# Side-chain changes in a minibinder against desulfoferrodoxin

The surface this binder covers on bacterial desulfoferrodoxin is mostly loops: a cysteine-rich patch with an exposed leucine and accessible backbone, and next to it a pair of glutamates and another leucine. The binder is a helical minibinder of 94 residues.

Target sequence: MTKAVEFYKCSLCGNVVEKIINGGGELVCCGQAMNLLKANSSDGAGEKHVPAVEVNGNVVSVKVGSVEHPMTEEHHIAFVVLVTEKTVQRVDLPHTGKPEAVFTLADDDKAVAAYEYCNLHGLWVAEI

Starting binder: GLIEEFLEKLKEKLEPYSNDPKVREFIEKMFKKLKKYMERVQKSDDPEEIQEIIREFGEEAKEIFEEYKPDDEDILQIILHKFVRAFMRFVRNR

Folding the sequences together gives this model.
């Protein structure tokens, strides 16, 4: 069973949240509705944002992107999420590190998609 | 006092952006509004009034941002978030 992920952002303060269970209510932050992030919808460069995924056995390596994204306090990849058939896994990235993450799959699991969030250019996804 | 403490900390965080005159003008407008709304929140102990002040600050911050968002939208967005975060922390800690 493939899991869907939904991320919302407050355009005022920059809070990002994941809605894990959809109860139908409206998410509010800073006195306004939060915005659902649509993946791959920003004007950022695709080659620096679409996750580059390599699967070797049970190891899933994600680099952001095929051309390395900047990592500064002002402009960075904040987290990477791996969606598998059975799990949703997140690695938080410090702006001082490399824009990459490594995940391990259970033997009976399969990688489905990798997401990354850029603090300026939003959510991006690569199907696996 | 508390307001001045919050404003000084925010001023330090914004110093790297103050070399561009247009960005500096945006920052100056935002500081004027932030101080006004901090003073209004500090004088209130009514939860419904505080929620309305938060909504009003958010609307005004958004309007100022939209008036200034030219080719430098990324930088102004960073600064906007810092102002709003400072206000929300002040509301929580007042």
């Amino acid at each position: 069973m493939t899991k869907a992920v939904e991320f919302y952002k407050c355009s005022l303060c920059g809070n990002v949240v994941e809605k894990i269970i959809n109860g139908g209510g409206e998410l509010v932050c800073c006195g306004q509705a939060m915005n659902l992030l649509k993946a791959n919808s920003s004007d950022g460069a695709g080659e620096k944002h679409v996750p580059a995924v390599e699967v070797n056995g049970n190891v899933v390596s994600v680099k952001v992107g095929s051309v390395e994204h900047p990592m500064t306090e002002e402009h960075h990849i904040a987290f990477v999420v791996l969606v598998t058939e059975k799990t949703v896994q997140r690695v938080d990235l410090p702006h001082t590190g490399k824009p990459e993450a490594v995940f391990t799959l259970a033997d009976d699991d399969k990688a489905v998609a990798a997401y990354e969030y850029c603090n300026l250019h939003g959510l991006w996804v690569a199907e696996i | 006092g508390l307001i001045e403490e919050f404003l000084e900390k925010l001023k330090e965080k914004l110093e790297p952006y103050s070399n561009d005159p247009k960005v500096r003008e945006f920052i100056e407008k935002m500081f004027k509004k932030l101080k006004k709304y901090m003073e209004r929140v500090q004088k209130s102990d009514d939860p419904e009034e505080i929620q309305e002040i938060i909504r009003e600050f958010g609307e005004e911050a958004k309007e100022i941002f939209e008036e200034y968002k030219p080719d430098d939208e990324d930088i102004l967005q960073i600064i906007l978030h810092k102002f709003v975060r400072a206000f929300m922390r002040f509301v929580r800690n007042r």

All structures and binding effects here are computed, not measured.

At the start, binder helix 4 supplies most of the contacts, while Y17 on helix 1 rests against target E74 and I54 on helix 3 against target C30. Each variant is built on, and compared with, the best design so far, called the incumbent. Changed positions always belong to the binder.

## E to R at position 73

The variant with E to R at position 73 comes out about level in predicted affinity. Neither side chain at this helix 4 site holds a steady contact with the target. Elsewhere, binder H81 moves its backbone hydrogen bond from target S11 to L12, and binder M88 slips off target C30. The starting design remains the incumbent.

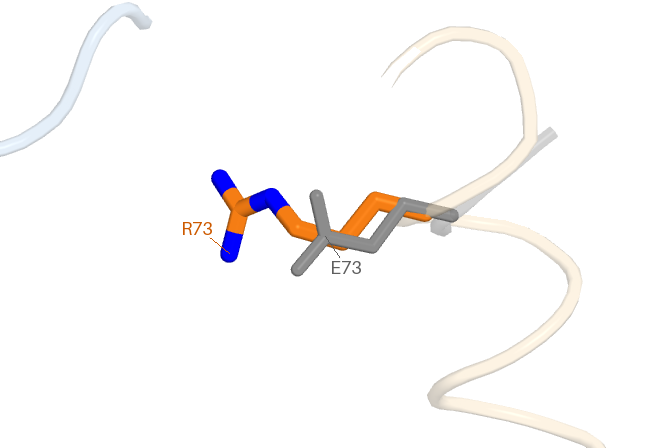
E to R at position 73, with the old side chain gray and the new one orange; target residues, blue in these close-ups, are too distant to appear here. These views use one predicted model apiece and draw its polar contacts as dashes; the discussion ignores those that don't recur across predictions.

## Q to T at position 77, I to V at position 78

Changing Q to T at position 77 and I to V at position 78 is predicted to strengthen binding. Both helix 4 side chains get smaller. T77 gives up the glutamine's hydrogen bond to target K9, and V78 stays against target E74 but no longer reaches L120. Lost contacts do not explain a gain, and neither change is tested alone. This variant becomes the incumbent.

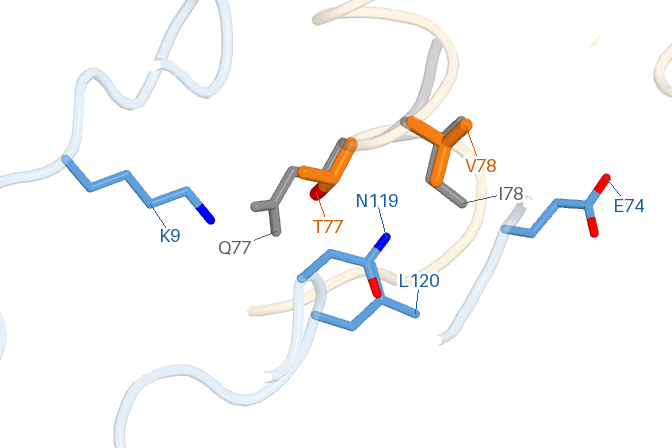
Q to T at position 77 and I to V at position 78, with target K9, E74, N119 and L120.

## R to Y at position 85

The binder is altered by R to Y at position 85, and its predicted grip loosens sharply. On helix 4, R85 lies against target C13 and hydrogen bonds to its backbone. With tyrosine, no reliable binding arrangement emerges. A long, flexible hydrogen-bond donor probably suits this spot better than a rigid phenol does, and the arginine stays.

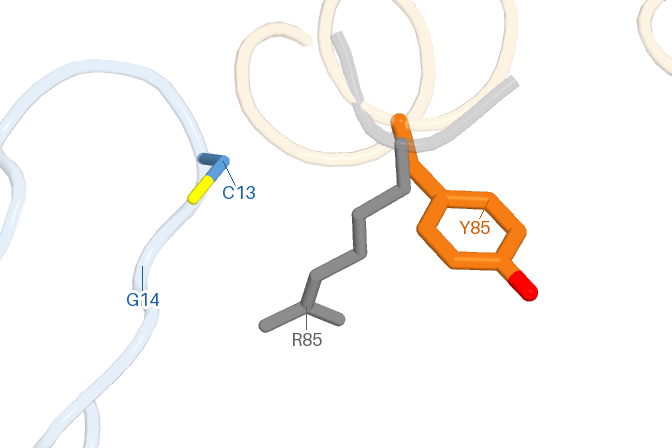
R to Y at position 85, with target C13 and G14.

## K to R at position 82

With K to R at position 82, the variant is expected to bind about as well as the incumbent. Either residue forms a salt bridge from helix 4 to target E73, which suggests that the charge matters more than the group carrying it. Binder M88 loses touch with target C30. The lysine is kept.

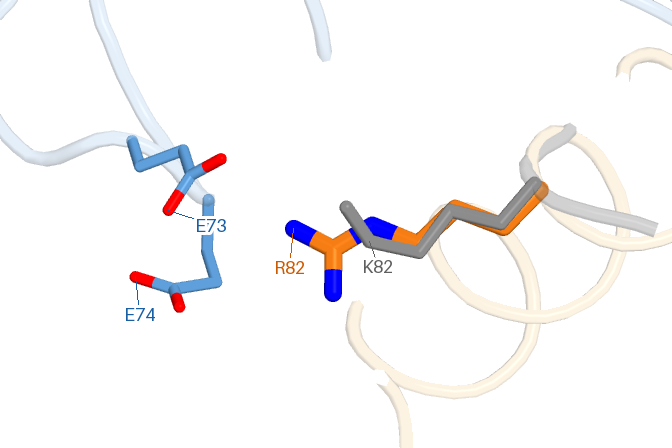
K to R at position 82, with target E73 and E74.

## K to Y at position 62, H to L at position 81

The predicted effect of K to Y at position 62 with H to L at position 81 is strongly unfavorable. K62 on helix 3 only grazes target L12 and Q32. H81 on helix 4 nestles against target L12, C13 and G14 and hydrogen bonds to the S11 backbone. The variant cannot be placed reliably and is dropped. Leucine's inability to make that bond is a plausible cause, though the tyrosine may contribute.

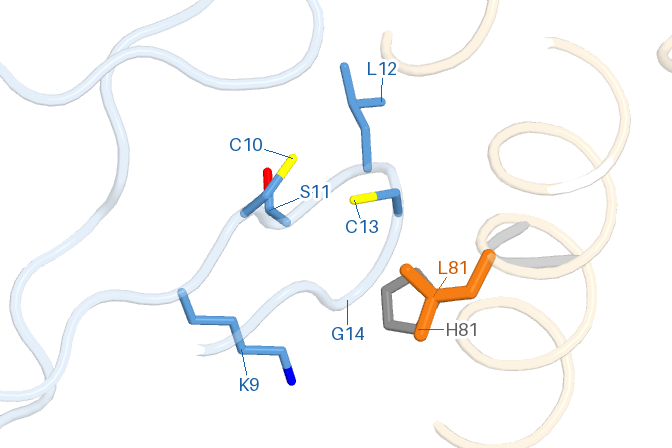
H to L at position 81, with the variant laid onto the earlier design's pose beside target K9 through G14.

## A to V at position 61

A to V at position 61 gives roughly the same predicted affinity. The alanine on helix 3 has no steady target contact, and the larger valine just brushes target L12. That is apparently too little hydrophobic contact to matter, so the incumbent stands.

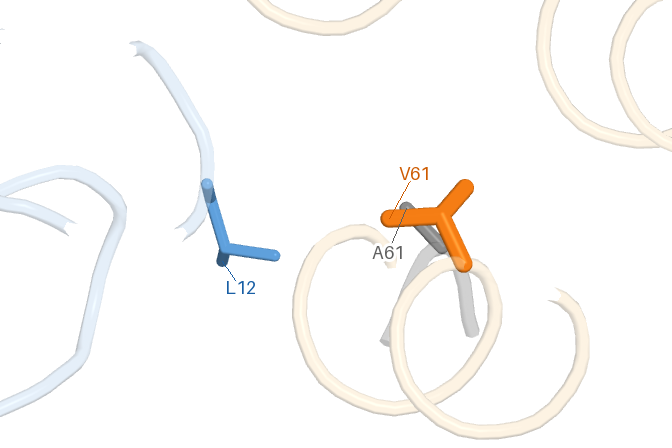
A to V at position 61, with target L12.

## H to D at position 81, R to T at position 85

Combining H to D at position 81 with R to T at position 85 is predicted to weaken binding greatly. Both original helix 4 residues hydrogen bond to the target loop's backbone, at S11 and C13, and the variant finds no dependable placement. The shorter replacements may fall short of the loop, and aspartate is a poor partner for backbone carbonyls. Their effects cannot be separated, and neither is kept.

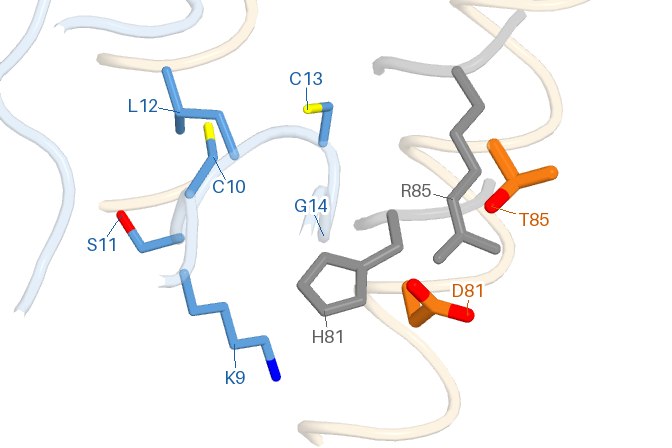
H to D at position 81 and R to T at position 85, with target K9 through G14.

## R to I at position 85

Changing R to I at position 85 leaves the binder with a far looser predicted hold. Isoleucine is hydrophobic, but its side chain cannot replace arginine's hydrogen bond to the target C13 backbone, and no credible complex results. Nonpolar bulk alone seems insufficient here, so R85 remains.

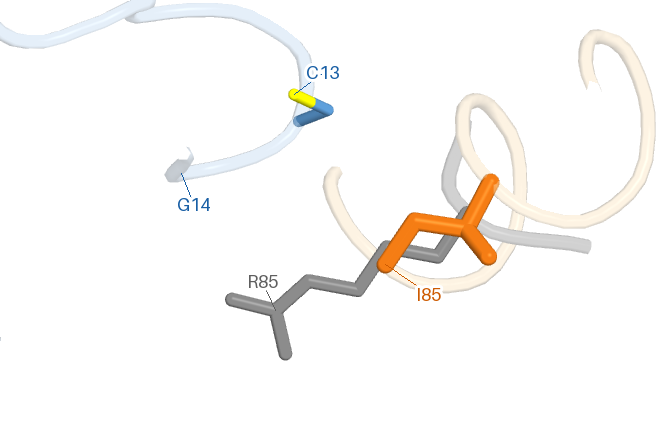
R to I at position 85, with target C13 and G14.

## L to I at position 80, R to Y at position 85

The variant carrying L to I at position 80 and R to Y at position 85 is a much weaker binder in the predictions. L80 on helix 4 lightly touches target S11 and L12, beside the C13 that binder R85 engages. The variant has no trustworthy pose and is set aside. Tyrosine alone already does this, so we learn little about the isoleucine.

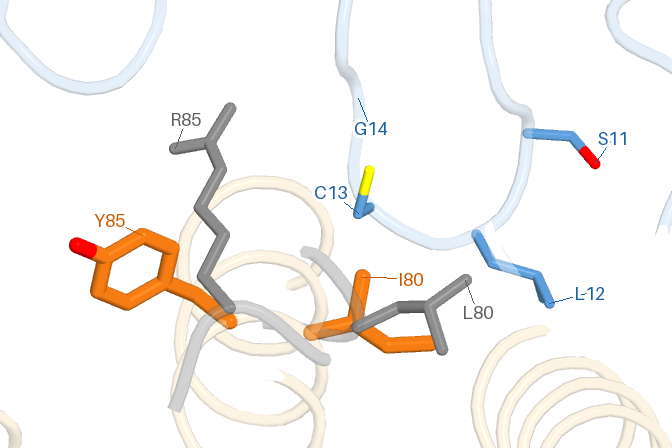
L to I at position 80 and R to Y at position 85, with target S11 through G14.

## P to K at position 16

P to K at position 16 has a favorable predicted effect on binding. The proline on helix 1 makes no lasting target contact, whereas lysine forms salt bridges with target E73 and E74. A flexible positive side chain facing neighboring carboxylates is a likely source of the gain. This variant is the new incumbent.

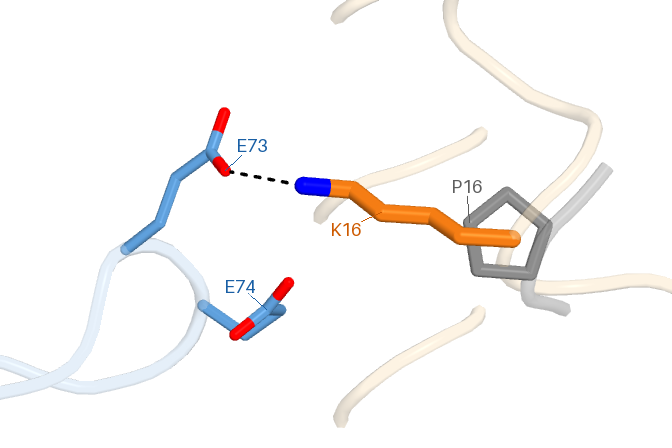
P to K at position 16, with target E73 and E74.

## D to Y at position 74, R to E at position 85

D to Y at position 74 together with R to E at position 85 brings a large loss in predicted affinity. In the incumbent, binder D74 on helix 4 leans on target L120 and R85 bonds to the target C13 backbone. The variant's placement is too uncertain to read contacts from. Glutamate cannot donate arginine's hydrogen bond, which could be enough to explain the loss, leaving the tyrosine's part unknown. Both are discarded.

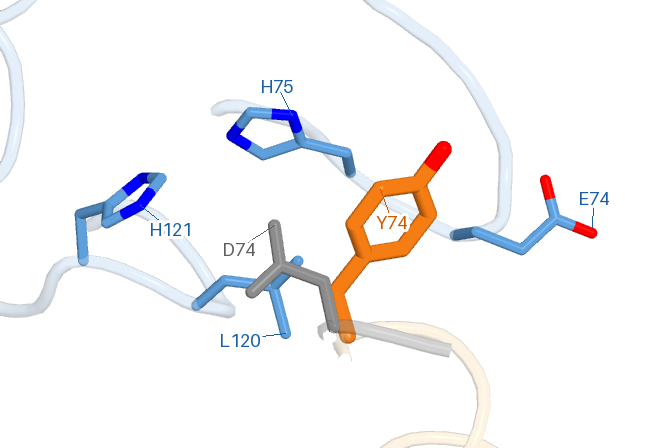
D to Y at position 74, with target E74, H75, L120 and H121.

## G to Q at position 58

G to Q at position 58 is predicted to weaken binding severely. The glycine on helix 3 skims target L12, while glutamine reaches target C30. Binder K62 gains contact with target L12, but binder I54 and D74 come away from target C30 and L120. The added bulk seems to shift how the binder sits, so glycine is retained.

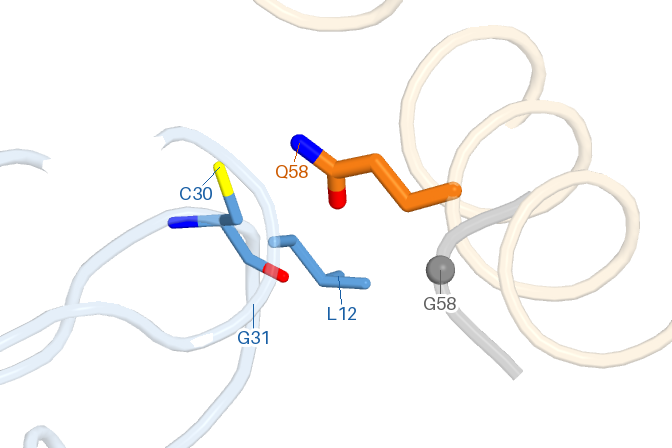
G to Q at position 58, with target L12, C30 and G31.

## D to Y at position 72, E to R at position 73

The binder takes D to Y at position 72 and E to R at position 73, and its predicted grip tightens. Neither helix 4 position touches the target steadily before or after, so contacts offer no explanation. Shedding negative charge might ease the approach to the target's glutamates. The arginine alone was about neutral, but on an earlier design, so the tyrosine cannot take sole credit. The pair joins the incumbent.

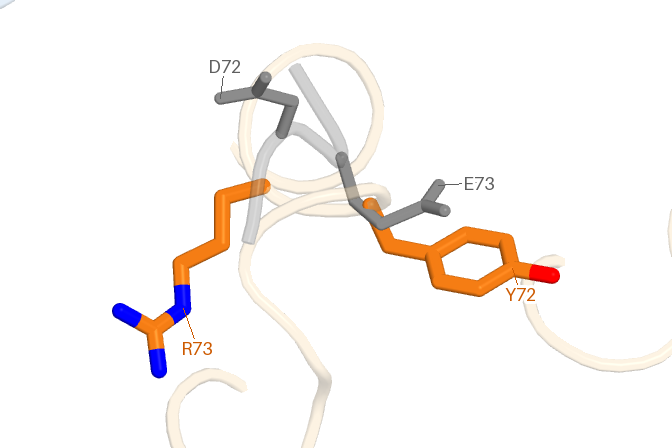
D to Y at position 72 and E to R at position 73, with the old binder laid onto the new pose and no target residue near enough to draw.

## L to K at position 80

With L to K at position 80, the variant is modelled as a far weaker binder than the incumbent. Lysine trades leucine's light contact with target S11 and L12 for a hydrogen bond to the S11 backbone. That bond may not repay the cost of putting a charge near the hydrophobic target L12. Leucine stays.

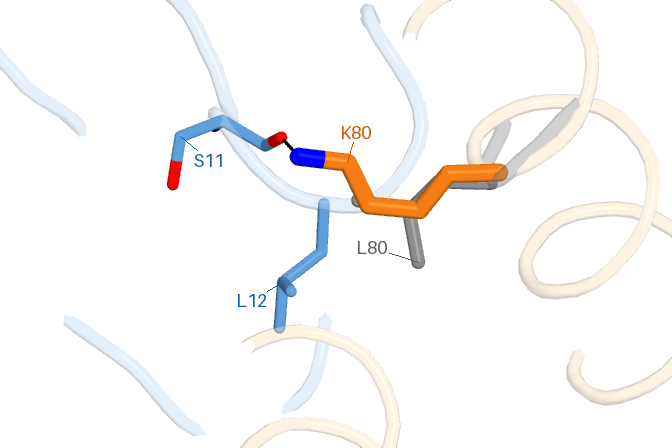
L to K at position 80, with target S11 and L12.

## M to V at position 88

The computed effect of M to V at position 88 is unfavorable. Methionine reaches from helix 4 to target C30, while the shorter valine has no steady partner, although binder H81 now presses on target S11. Lost reach is a plausible reason, with the caveat that this C30 contact also lapses in earlier neutral variants. M88 is kept.

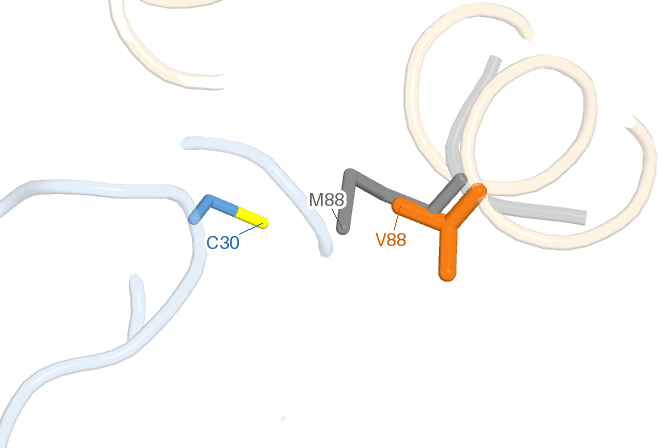
M to V at position 88, with target C30.

## V to M at position 84, R to W at position 85

V to M at position 84 plus R to W at position 85 yields lower predicted affinity. On helix 4, M84 keeps valine's contacts with target L12 and C13 and adds C30, which binder M88 loses. W85 preserves the hydrogen bond to the target C13 backbone but not the packing. The surviving bond may be why this loss is milder than with other replacements at 85, though the methionine could also matter. The incumbent is unchanged.

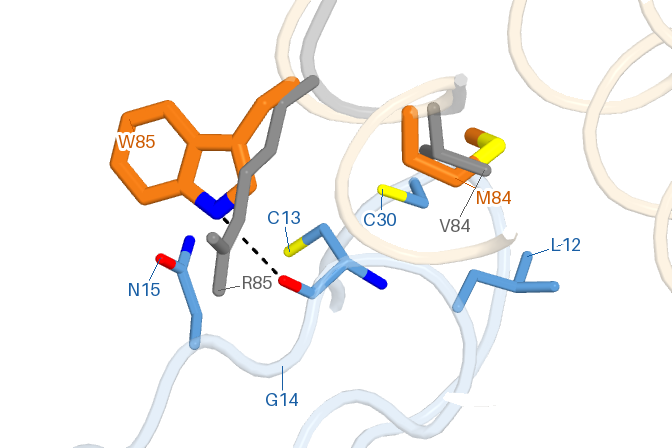
V to M at position 84 and R to W at position 85, with target L12 through N15 and C30.

## I to V at position 54, A to P at position 61

Pairing I to V at position 54 with A to P at position 61 is predicted to weaken binding substantially. The shorter V54 only grazes target C30, where isoleucine sits snugly, and P61 loses the faint touch that alanine now makes on target L12. Proline may also distort helix 3. Either change could be responsible, and neither is carried forward.

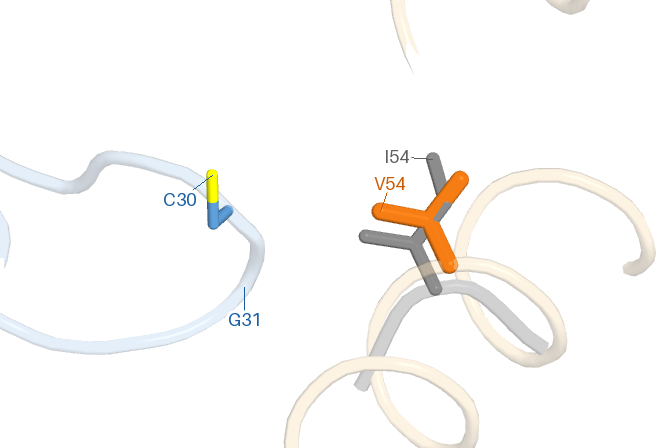
I to V at position 54, with target C30 and G31.

## E to M at position 5

Changing E to M at position 5 leaves the predicted grip much as it was. This helix 1 site has no steady target contact with either residue, so the new hydrophobic side chain presumably has nothing on the target to cover. The glutamate stays.

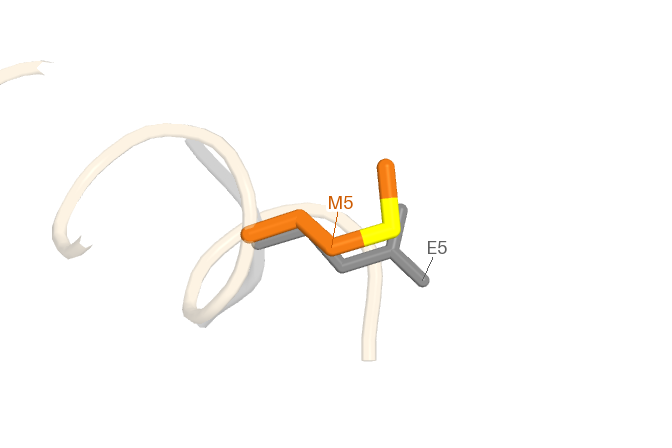
E to M at position 5, with no target residue close enough to draw.

## I to M at position 54, L to E at position 80

The variant with I to M at position 54 and L to E at position 80 is expected to bind far more weakly. The original residues touch target C30 and target S11 and L12, respectively, and the variant has no convincing bound arrangement. A charge at 80 may again be the trouble, but the methionine's share is unknown. The incumbent holds.

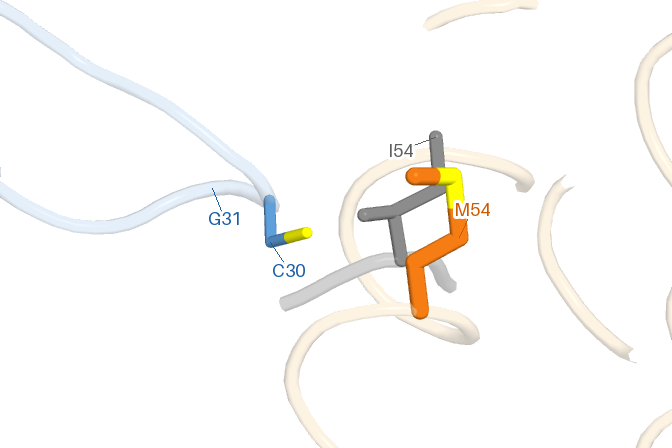
I to M at position 54, with target C30 and G31.

## The resulting design

The best design overall carries P to K at position 16, D to Y at position 72, E to R at position 73, Q to T at position 77 and I to V at position 78. It is predicted to bind far better than the start, and its interface is modelled with confidence.

Final binder: GLIEEFLEKLKEKLEKYSNDPKVREFIEKMFKKLKKYMERVQKSDDPEEIQEIIREFGEEAKEIFEEYKPDYRDILTVILHKFVRAFMRFVRNR

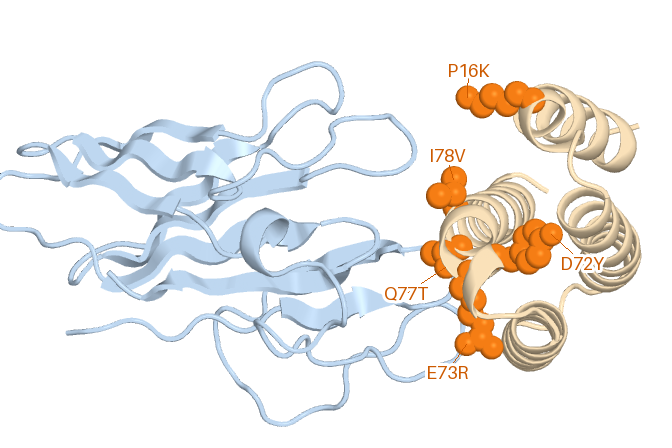
The whole final complex, with the target pale blue, the binder pale orange and side chains that differ from the start as orange spheres.

## What this target wants from a binder

At the target loop around L12 and C13, the predictions favor side chains that both pack and hydrogen bond to backbone. In the final design, binder H81 bonds to target L12 and binder R85 to target C13, with binder V84 packed alongside. Every variant replacing H81 or R85 fares worse, although only R85 is changed alone.

Around that loop, the models favor hydrophobic I54 and M88 against target C30, a tiny residue at binder position 58 and an uncharged one such as leucine at 80. Binder K62 adds a hydrogen bond to target Q32.

At target E73 and E74, the predictions favor positive charge: lysine at binder position 16 and lysine or arginine at 82. Binder Y17 packs against and hydrogen bonds to target E74, which binder V78 also touches, while binder D74 and T77 rest on target L120. Y72 and R73 help as a pair without steady contact.

The changes to avoid, on these predictions, are replacing R85, adding bulk at 58, charging 80 and shortening 88. Proline at 61 and substitutions at 54 are suspect, though tested only in combination.